The target is large ribosomal subunit protein uL14 from Methanosarcina acetivorans: MKGMRSNIPRALNAGAQIACVDNTGAKVVEIISVKKYRGVKNRMPCAGIGDMCVVSVKKGTPEMRKQVLLAVVVRQKQEFRRPDGLHVSFEDNAMVITDEEGIPKGTDIKGPVAREVAERFPKIGTTASIIV

The starting binder is a nanobody: QLQLQESGPGLVKPSETLSLTCTVSGGSISNFLYYWGWIRQPPGKGLEWIGHIFSSGYTNYNPSLENRVTISVDTSKNQFSLKLSSVTAADTAVYYCARYSVLSGSIRKLEFDYRGQGTLVTVSS

Predicted starting complex, target first:
């Protein structure tokens, strides 16, 4: 198991608006850039489950709007394959706001968090109520 | 140590396009915690923000200039550039490239953490 990784398509492009599902006051964020993106020249960076992104808060409380923050993708609609042959998809795309080490800014996450995220970012895993 | 160096023609004719390149050394333009911008200072006036770009290609421009400005990034050369079209004498200024930190918590215009030495561009017939 330890040497096997999920095959995660990165379907969320820069410019995509994604639900923020923590309790920070942010409701919708826009992806600006993706950590360690190695895309084709002149192609927009893309993100999937477990990627850390620079985001802009587009909807939320007045103090949260217009902020530029870091966030991790915790759910994606695009199907991905796990090493055991299971195919997984989520009902929505979702992000949570974190610091540069992946520690959540909020204290609660609405809905499930992908197992791959909890493995990469243990503090997100401990904040999540459901890991799938 | 990070260094930013502007390069390009110092003289541009009216109605033509001003084109500048900023070369980044001592750091990577692809570092996702930073974004890169252009500012200028016309003679006898304060600093004016032109725009920013992230290594992803995501841009923000000063609304007063957005019809004429294009900022681009070339990560393979560790460079970013400015093109300002249809220039007039009012575009004569010292132009600076700059780096900004995402960790400041919001988009910044004139609060950069590093700036180049600047290059004078004169628009003259």
């Amino acid at each position: 198991m330890k040497g096997m990784r999920s095959n995660i398509p990165r379907a969320l492009n820069a410019g995509a608006q994604i639900a923020c599902v923590d309790n920070t006051g942010a409701k919708v964020v826009e992806i600006i850039s993706v950590k360690k993106y190695r895309g084709v020249k002149n192609r927009m960076p893309c993100a999937g489950i477990g990627d850390m992104c620079v985001v802009s808060v587009k909807k939320g409380t007045p103090e949260m709007r217009k902020q530029v923050l870091l966030a991790v993708v915790v759910r994606q609609k695009q199907e991905f394959r796990r090493p055991d042959g299971l195919h997984v998809s989520f009902e929505d795309n979702a992000m949570v706001i974190t610091d540069e080490e992946g520690i959540p800014k909020g204290t609660d996450i609405k809905g499930p968090v992908a197992r791959e995220v909890a493995e990469r970012f243990p503090k997100i895993g401990t904040t999540a109520s459901i890991i799938v | 140590q990070l260094q930013l160096q502007e390069s390009g023609p110092g003289l541009v004719k009216p109605s033509e396009t001003l084109s500048l390149t900023c070369t980044v050394s001592g750091g990577s333009i692809s570092n996702f915690l930073y974004y890169w911008g252009w500012i200028r200072q016309p003679p006898g006036k304060g600093l004016e923000w032109i725009g920013h770009i992230f290594s992803s290609g995501y841009t923000n421009y000063n609304p007063s200039l957005e019809n004429r400005v294009t900022i681009s990034v070339d990560t393979s050369k560790n460079q970013f550039s400015l093109k300002l079209s249809s220039v007039t004498a009012a575009d004569t200024a010292v132009y600076y490239c700059a780096r900004y930190s995402v960790l400041s918590g919001s988009i910044r215009k004139l609060e950069f953490d590093y700036r180049g030495q600047g290059t004078l561009v004169t628009v003259s017939s």

The site lies mostly on the target's strands, where hydrophobic Ile32, Val54, Val68 and Leu70 sit among charged residues such as Glu30, Lys58 and Lys66. Loops add Lys35, Glu100 and Lys105, and a helix adds Pro62 and Glu63. Numbering is sequential along each chain and follows no antibody scheme.

All structures and outcomes here come from computation, not measurement. The starting nanobody is the first running best, although the calculation cannot place it reliably on the target.

## Design 1: position 56

The binder receives phenylalanine in place of Ser56, a small polar CDR2 residue with no established target partner. Predicted binding is unchanged. The aromatic ring offers more hydrophobic surface, but the nanobody's placement stays uncertain, and the mutation is dropped.

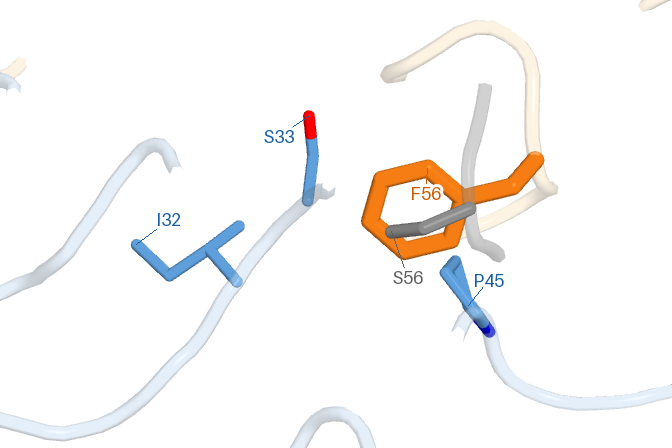
Phenylalanine (orange) in place of binder Ser56 (gray), with target Ile32, Ser33 and Pro45 (blue). Only one of the repeated predictions is pictured each time, with dashes for its possible hydrogen bonds; the text follows the consensus of the predictions, so the two can differ.

## Design 2: position 32

Aspartate in place of Phe32 exchanges a CDR1 ring, whose contacts are unknown, for a short acidic side chain. Predicted affinity stays just as poor. No dependable binding mode emerges, and the binder keeps Phe32.

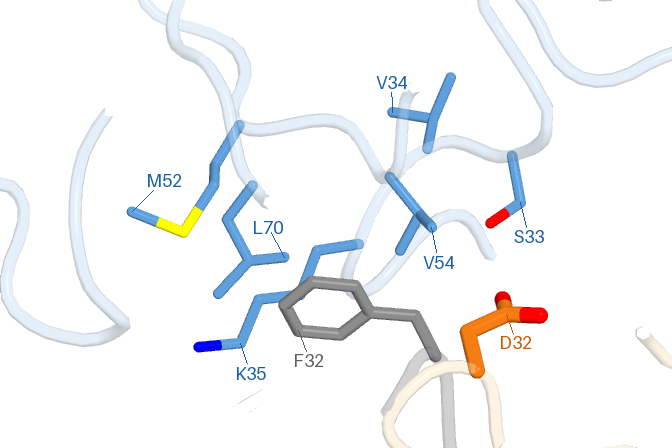
Aspartate in place of binder Phe32, with target Val34, Lys35, Val54 and Leu70.

## Design 3: positions 32 and 105

This design combines isoleucine in place of Phe32 in CDR1 with leucine in place of Gly105 in CDR3. Neither original residue has assignable contacts. The pair is neither favored nor disfavored by the calculation. With the interface still undefined, both mutations are set aside.

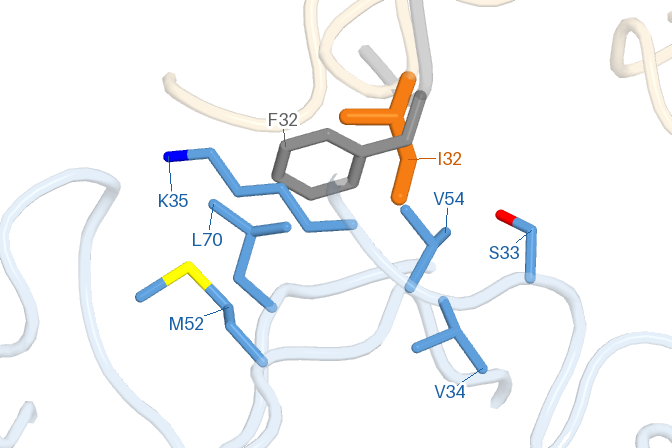
Isoleucine in place of binder Phe32, with target Val34, Lys35, Val54 and Leu70.

## Design 4: position 105

Leucine in place of Gly105 now appears alone, adding bulk and limiting backbone freedom in CDR3. Predicted binding is unchanged from the running best. The complex remains uncertain, so this leucine shows no benefit with or without the CDR1 mutation.

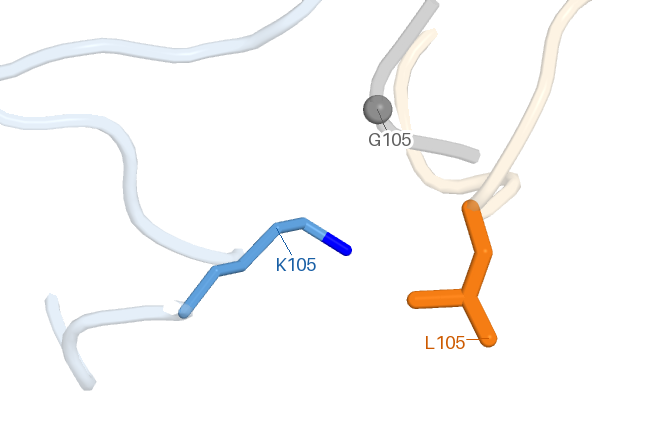
Leucine in place of binder Gly105, with target Lys105 and the old binder overlaid on the new pose.

## Design 5: position 102

Tryptophan in place of Val102 puts the largest aromatic side chain at a compact, branched CDR3 position. Predicted affinity is no higher or lower. Extra bulk here seems insufficient to anchor the nanobody, and valine stays.

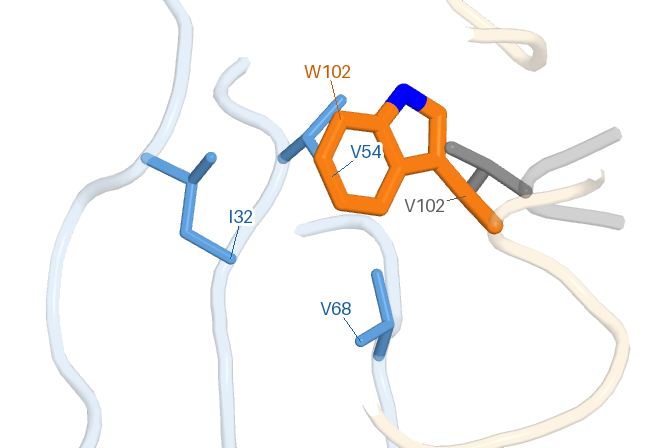
Tryptophan in place of binder Val102, with target Ile32, Val54 and Val68.

## Design 6: position 56

In CDR2, tyrosine in place of Ser56 retains a hydroxyl but carries it farther out, on a ring. Predicted binding remains equally poor. Like phenylalanine, tyrosine yields no trustworthy contacts, suggesting that an aromatic group here is not enough.

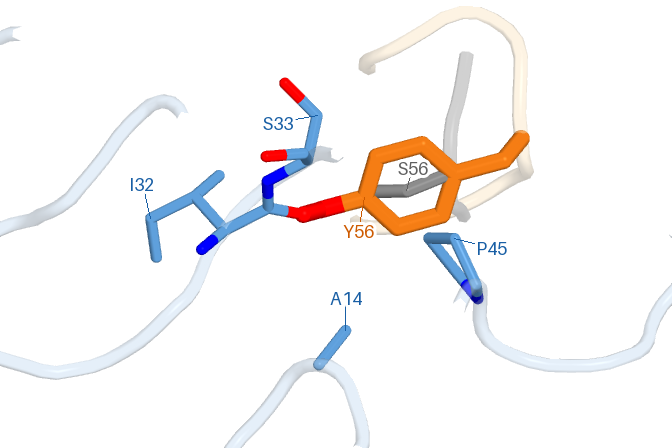
Tyrosine in place of binder Ser56, with target Ala14, Ile32, Ser33 and Pro45.

## Design 7: position 54

Aspartate in place of Phe54 removes hydrophobic surface from CDR2 and adds negative charge. The calculation has no preference between this design and the running best. Neither docks convincingly, so the tie says little about what the ring contributes.

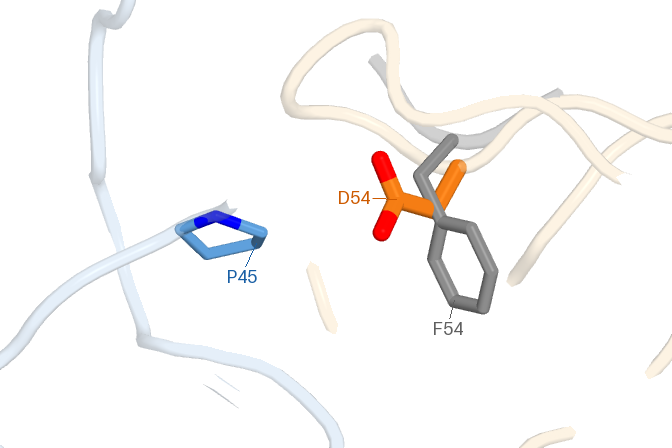
Aspartate in place of binder Phe54, with target Pro45 and the old binder overlaid on the new pose.

## Design 8: position 58

Lysine in place of Tyr58 gives CDR2 a flexible, positively charged side chain. Predicted affinity does not shift. Lysine can pair with acidic residues, but the model is too uncertain to support such a pairing, and tyrosine is retained.

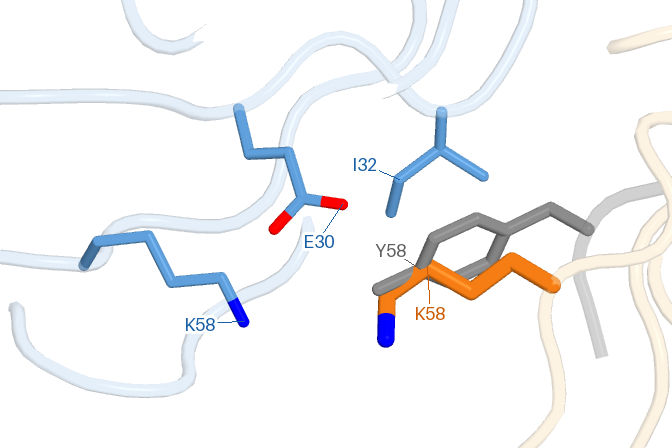
Lysine in place of binder Tyr58, with target Glu30, Ile32 and Lys58.

## Design 9: position 54

Leucine in place of Phe54 keeps this CDR2 position hydrophobic while removing its ring. Predicted binding is unchanged. Leucine does no more than aspartate to settle the nanobody's orientation.

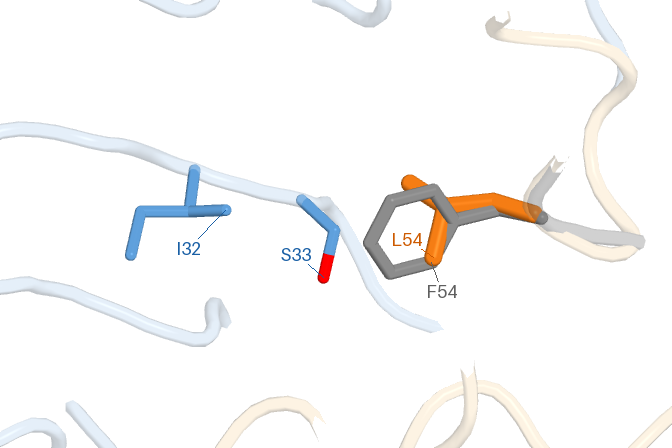
Leucine in place of binder Phe54, with target Ile32 and Ser33 and the old binder overlaid on the new pose.

## Design 10: positions 54 and 102

Isoleucine in place of Phe54 shrinks a CDR2 side chain, while isoleucine in place of Val102 slightly enlarges one in CDR3. Together they leave predicted affinity where it was. There are no reliable contacts to interpret, and neither mutation is kept.

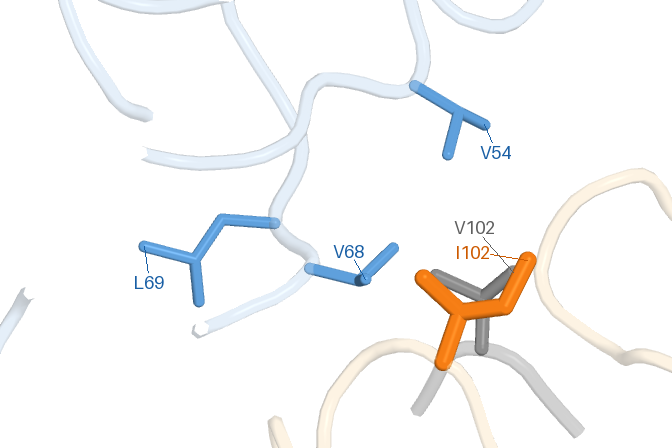
Isoleucine in place of binder Val102, with target Val54, Val68 and Leu69.

## Design 11: position 105

Proline in place of Gly105 swaps the most flexible residue for the most constrained. This is predicted neither to strengthen nor to weaken binding. Stiffening a loop can help when it holds a complementary shape, but nothing indicates that CDR3 gains one here.

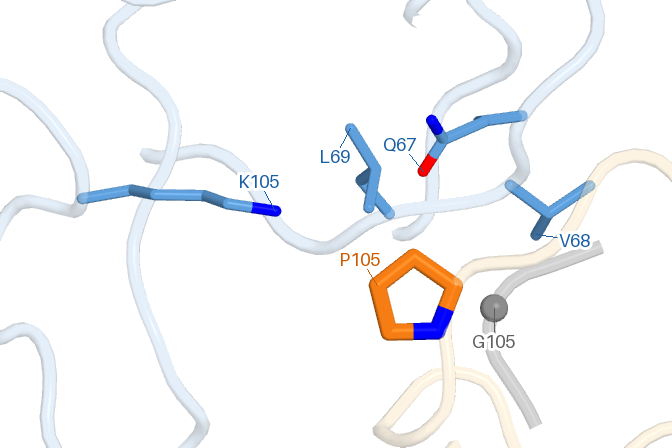
Proline in place of binder Gly105, with target Gln67, Val68, Leu69 and Lys105.

## Design 12: position 105

Serine in place of Gly105 adds a small hydrogen-bonding group to CDR3. Predicted binding is unchanged, and the starting nanobody remains the running best. Leucine, proline and serine all leave the placement unresolved, which suggests that this position alone is not the limitation.

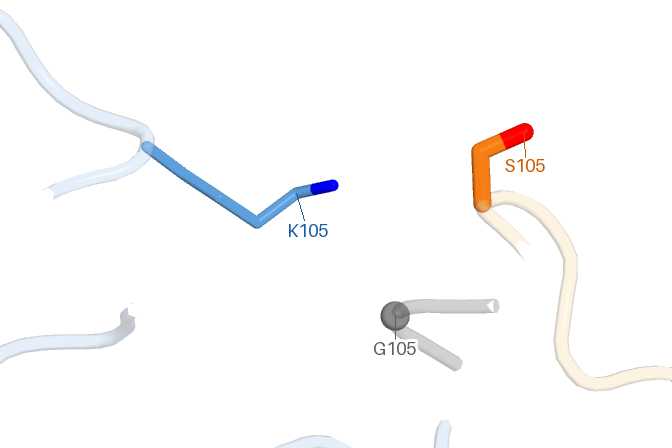
Serine in place of binder Gly105, with target Lys105 and the old binder overlaid on the new pose.

## Design 13: position 103

Glycine in place of Leu103 removes a CDR3 side chain whose partners are unknown. Predicted affinity increases slightly, and this design becomes the running best.

The binding mode is still doubtful, so contacts cannot explain the gain. Glycine may relieve crowding or let the loop adopt a shape that leucine resists.

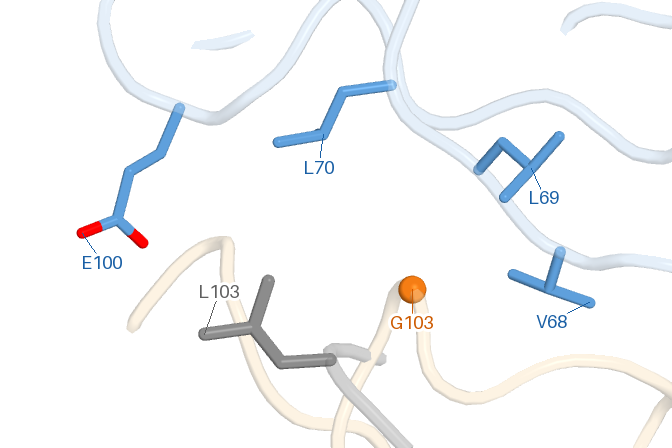
Glycine in place of binder Leu103, with target Val68, Leu69, Leu70 and Glu100.

## Design 14: positions 56 and 101

With Gly103 carried forward, the binder takes asparagine in place of Ser56 in CDR2 and arginine in place of Ser101 in CDR3. Neither serine has defined contacts. Predicted binding is greatly improved, and both mutations join the running best.

The interface can now be read. Binder Asn56 hydrogen-bonds to the backbone of target Ile32, and binder Arg101 forms a salt bridge with target Glu100. Asparagine's amide reaches farther than serine's hydroxyl and suits exposed backbone groups, perhaps with a geometry the earlier aromatic residues cannot offer. Arginine supplies both length and a complementary charge. These links plausibly fix the nanobody's orientation from separate loops, but because the mutations arrive together, neither can be credited alone.

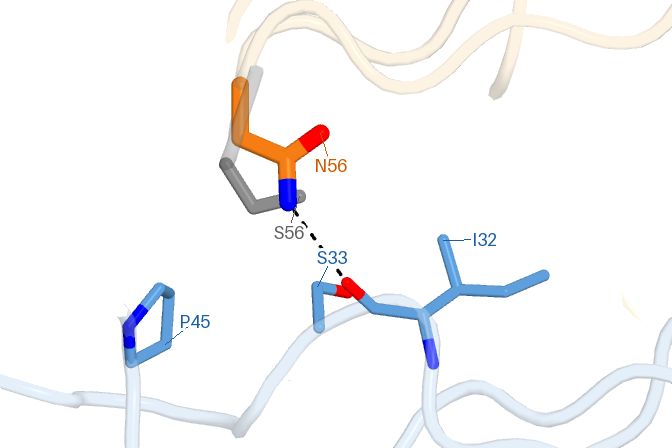
Asparagine in place of binder Ser56, with target Ile32, Ser33 and Pro45.

## Design 15: position 32

Isoleucine in place of Phe32 returns in CDR1, this time alongside Asn56, Arg101 and Gly103. In the running best, the phenylalanine lies against target Val34, Lys35, Cys53, Val54 and Leu70. The mutation is predicted to strengthen binding, and it is kept.

The binder's new Ile32 touches only target Lys35, but contacts shift in CDR2. Binder His52 now meets target Val68, binder Phe54 leaves that valine and gains target Ser33, and binder Tyr58 settles against target Ser56. The smaller CDR1 side chain may therefore let CDR2 seat better. The same mutation brings no gain in design 3, where it accompanies Leu105 in a poorly placed binder, so its value probably depends on the surrounding sequence.

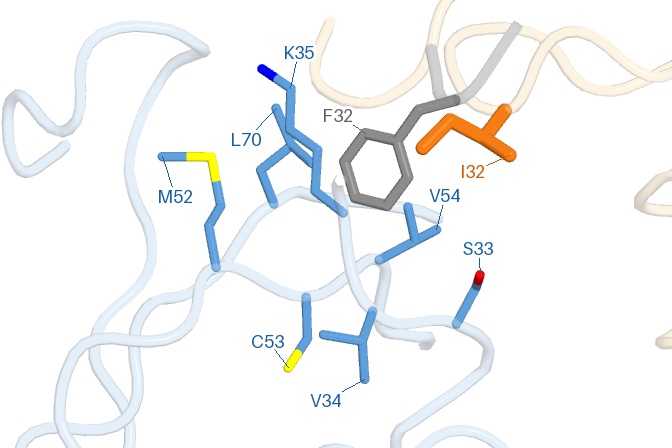
Isoleucine in place of binder Phe32, with target Val34, Lys35, Cys53, Val54 and Leu70.

## The resulting interface

Design 15 is the overall best, carrying Ile32, Asn56, Arg101 and Gly103. Its interface is modelled with confidence, and its predicted affinity is far higher than that of the starting nanobody.

Its sequence is: QLQLQESGPGLVKPSETLSLTCTVSGGSISNILYYWGWIRQPPGKGLEWIGHIFSNGYTNYNPSLENRVTISVDTSKNQFSLKLSSVTAADTAVYYCARYRVGSGSIRKLEFDYRGQGTLVTVSS

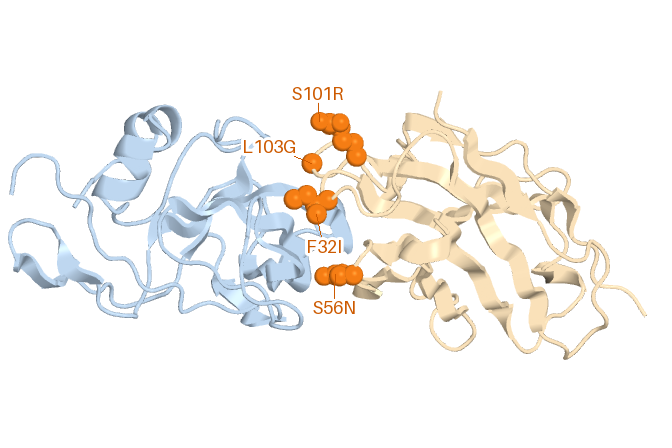
The final complex, with the target pale blue, the binder pale orange and side chains that differ from the start as orange spheres.

The predictions favor a binder that covers the target's hydrophobic strands and adds polar links around them. In CDR3, Val102 rests on target Val54, Val68, Leu69 and Leu70, while a long, positive side chain at 101 reaches target Glu100. Binder Gly103 uses its backbone to hydrogen-bond with target Lys105 and the backbone of target Val68, a close approach that a side chain might obstruct. Farther along the loop, Ile107 contacts target Lys66, and Arg108 meets target Pro62 and Glu63.

In CDR2, the favored design has an amide at 56 for the target's backbone and a ring at 54 over target Ile32, Ser33 and Val54. Binder Tyr58 hydrogen-bonds to target Glu30 and Lys58, and binder Tyr35 and His52 cover target Val68. Target Lys66 is held by hydrogen bonds with binder Asn60 and Tyr61 and by a salt bridge with framework Glu66. The unmutated residues are supported by their modelled contacts, though none is varied once the interface is defined.

The predictions argue against keeping leucine at binder position 103 and, in the settled interface, prefer isoleucine to phenylalanine at 32, even though the ring touches more of the target. They give no support to simply adding hydrophobic bulk at 56, 102 or 105 of a poorly placed binder. What they favor is well-matched polar partners, with side chains compact enough to let the loops sit against the strands.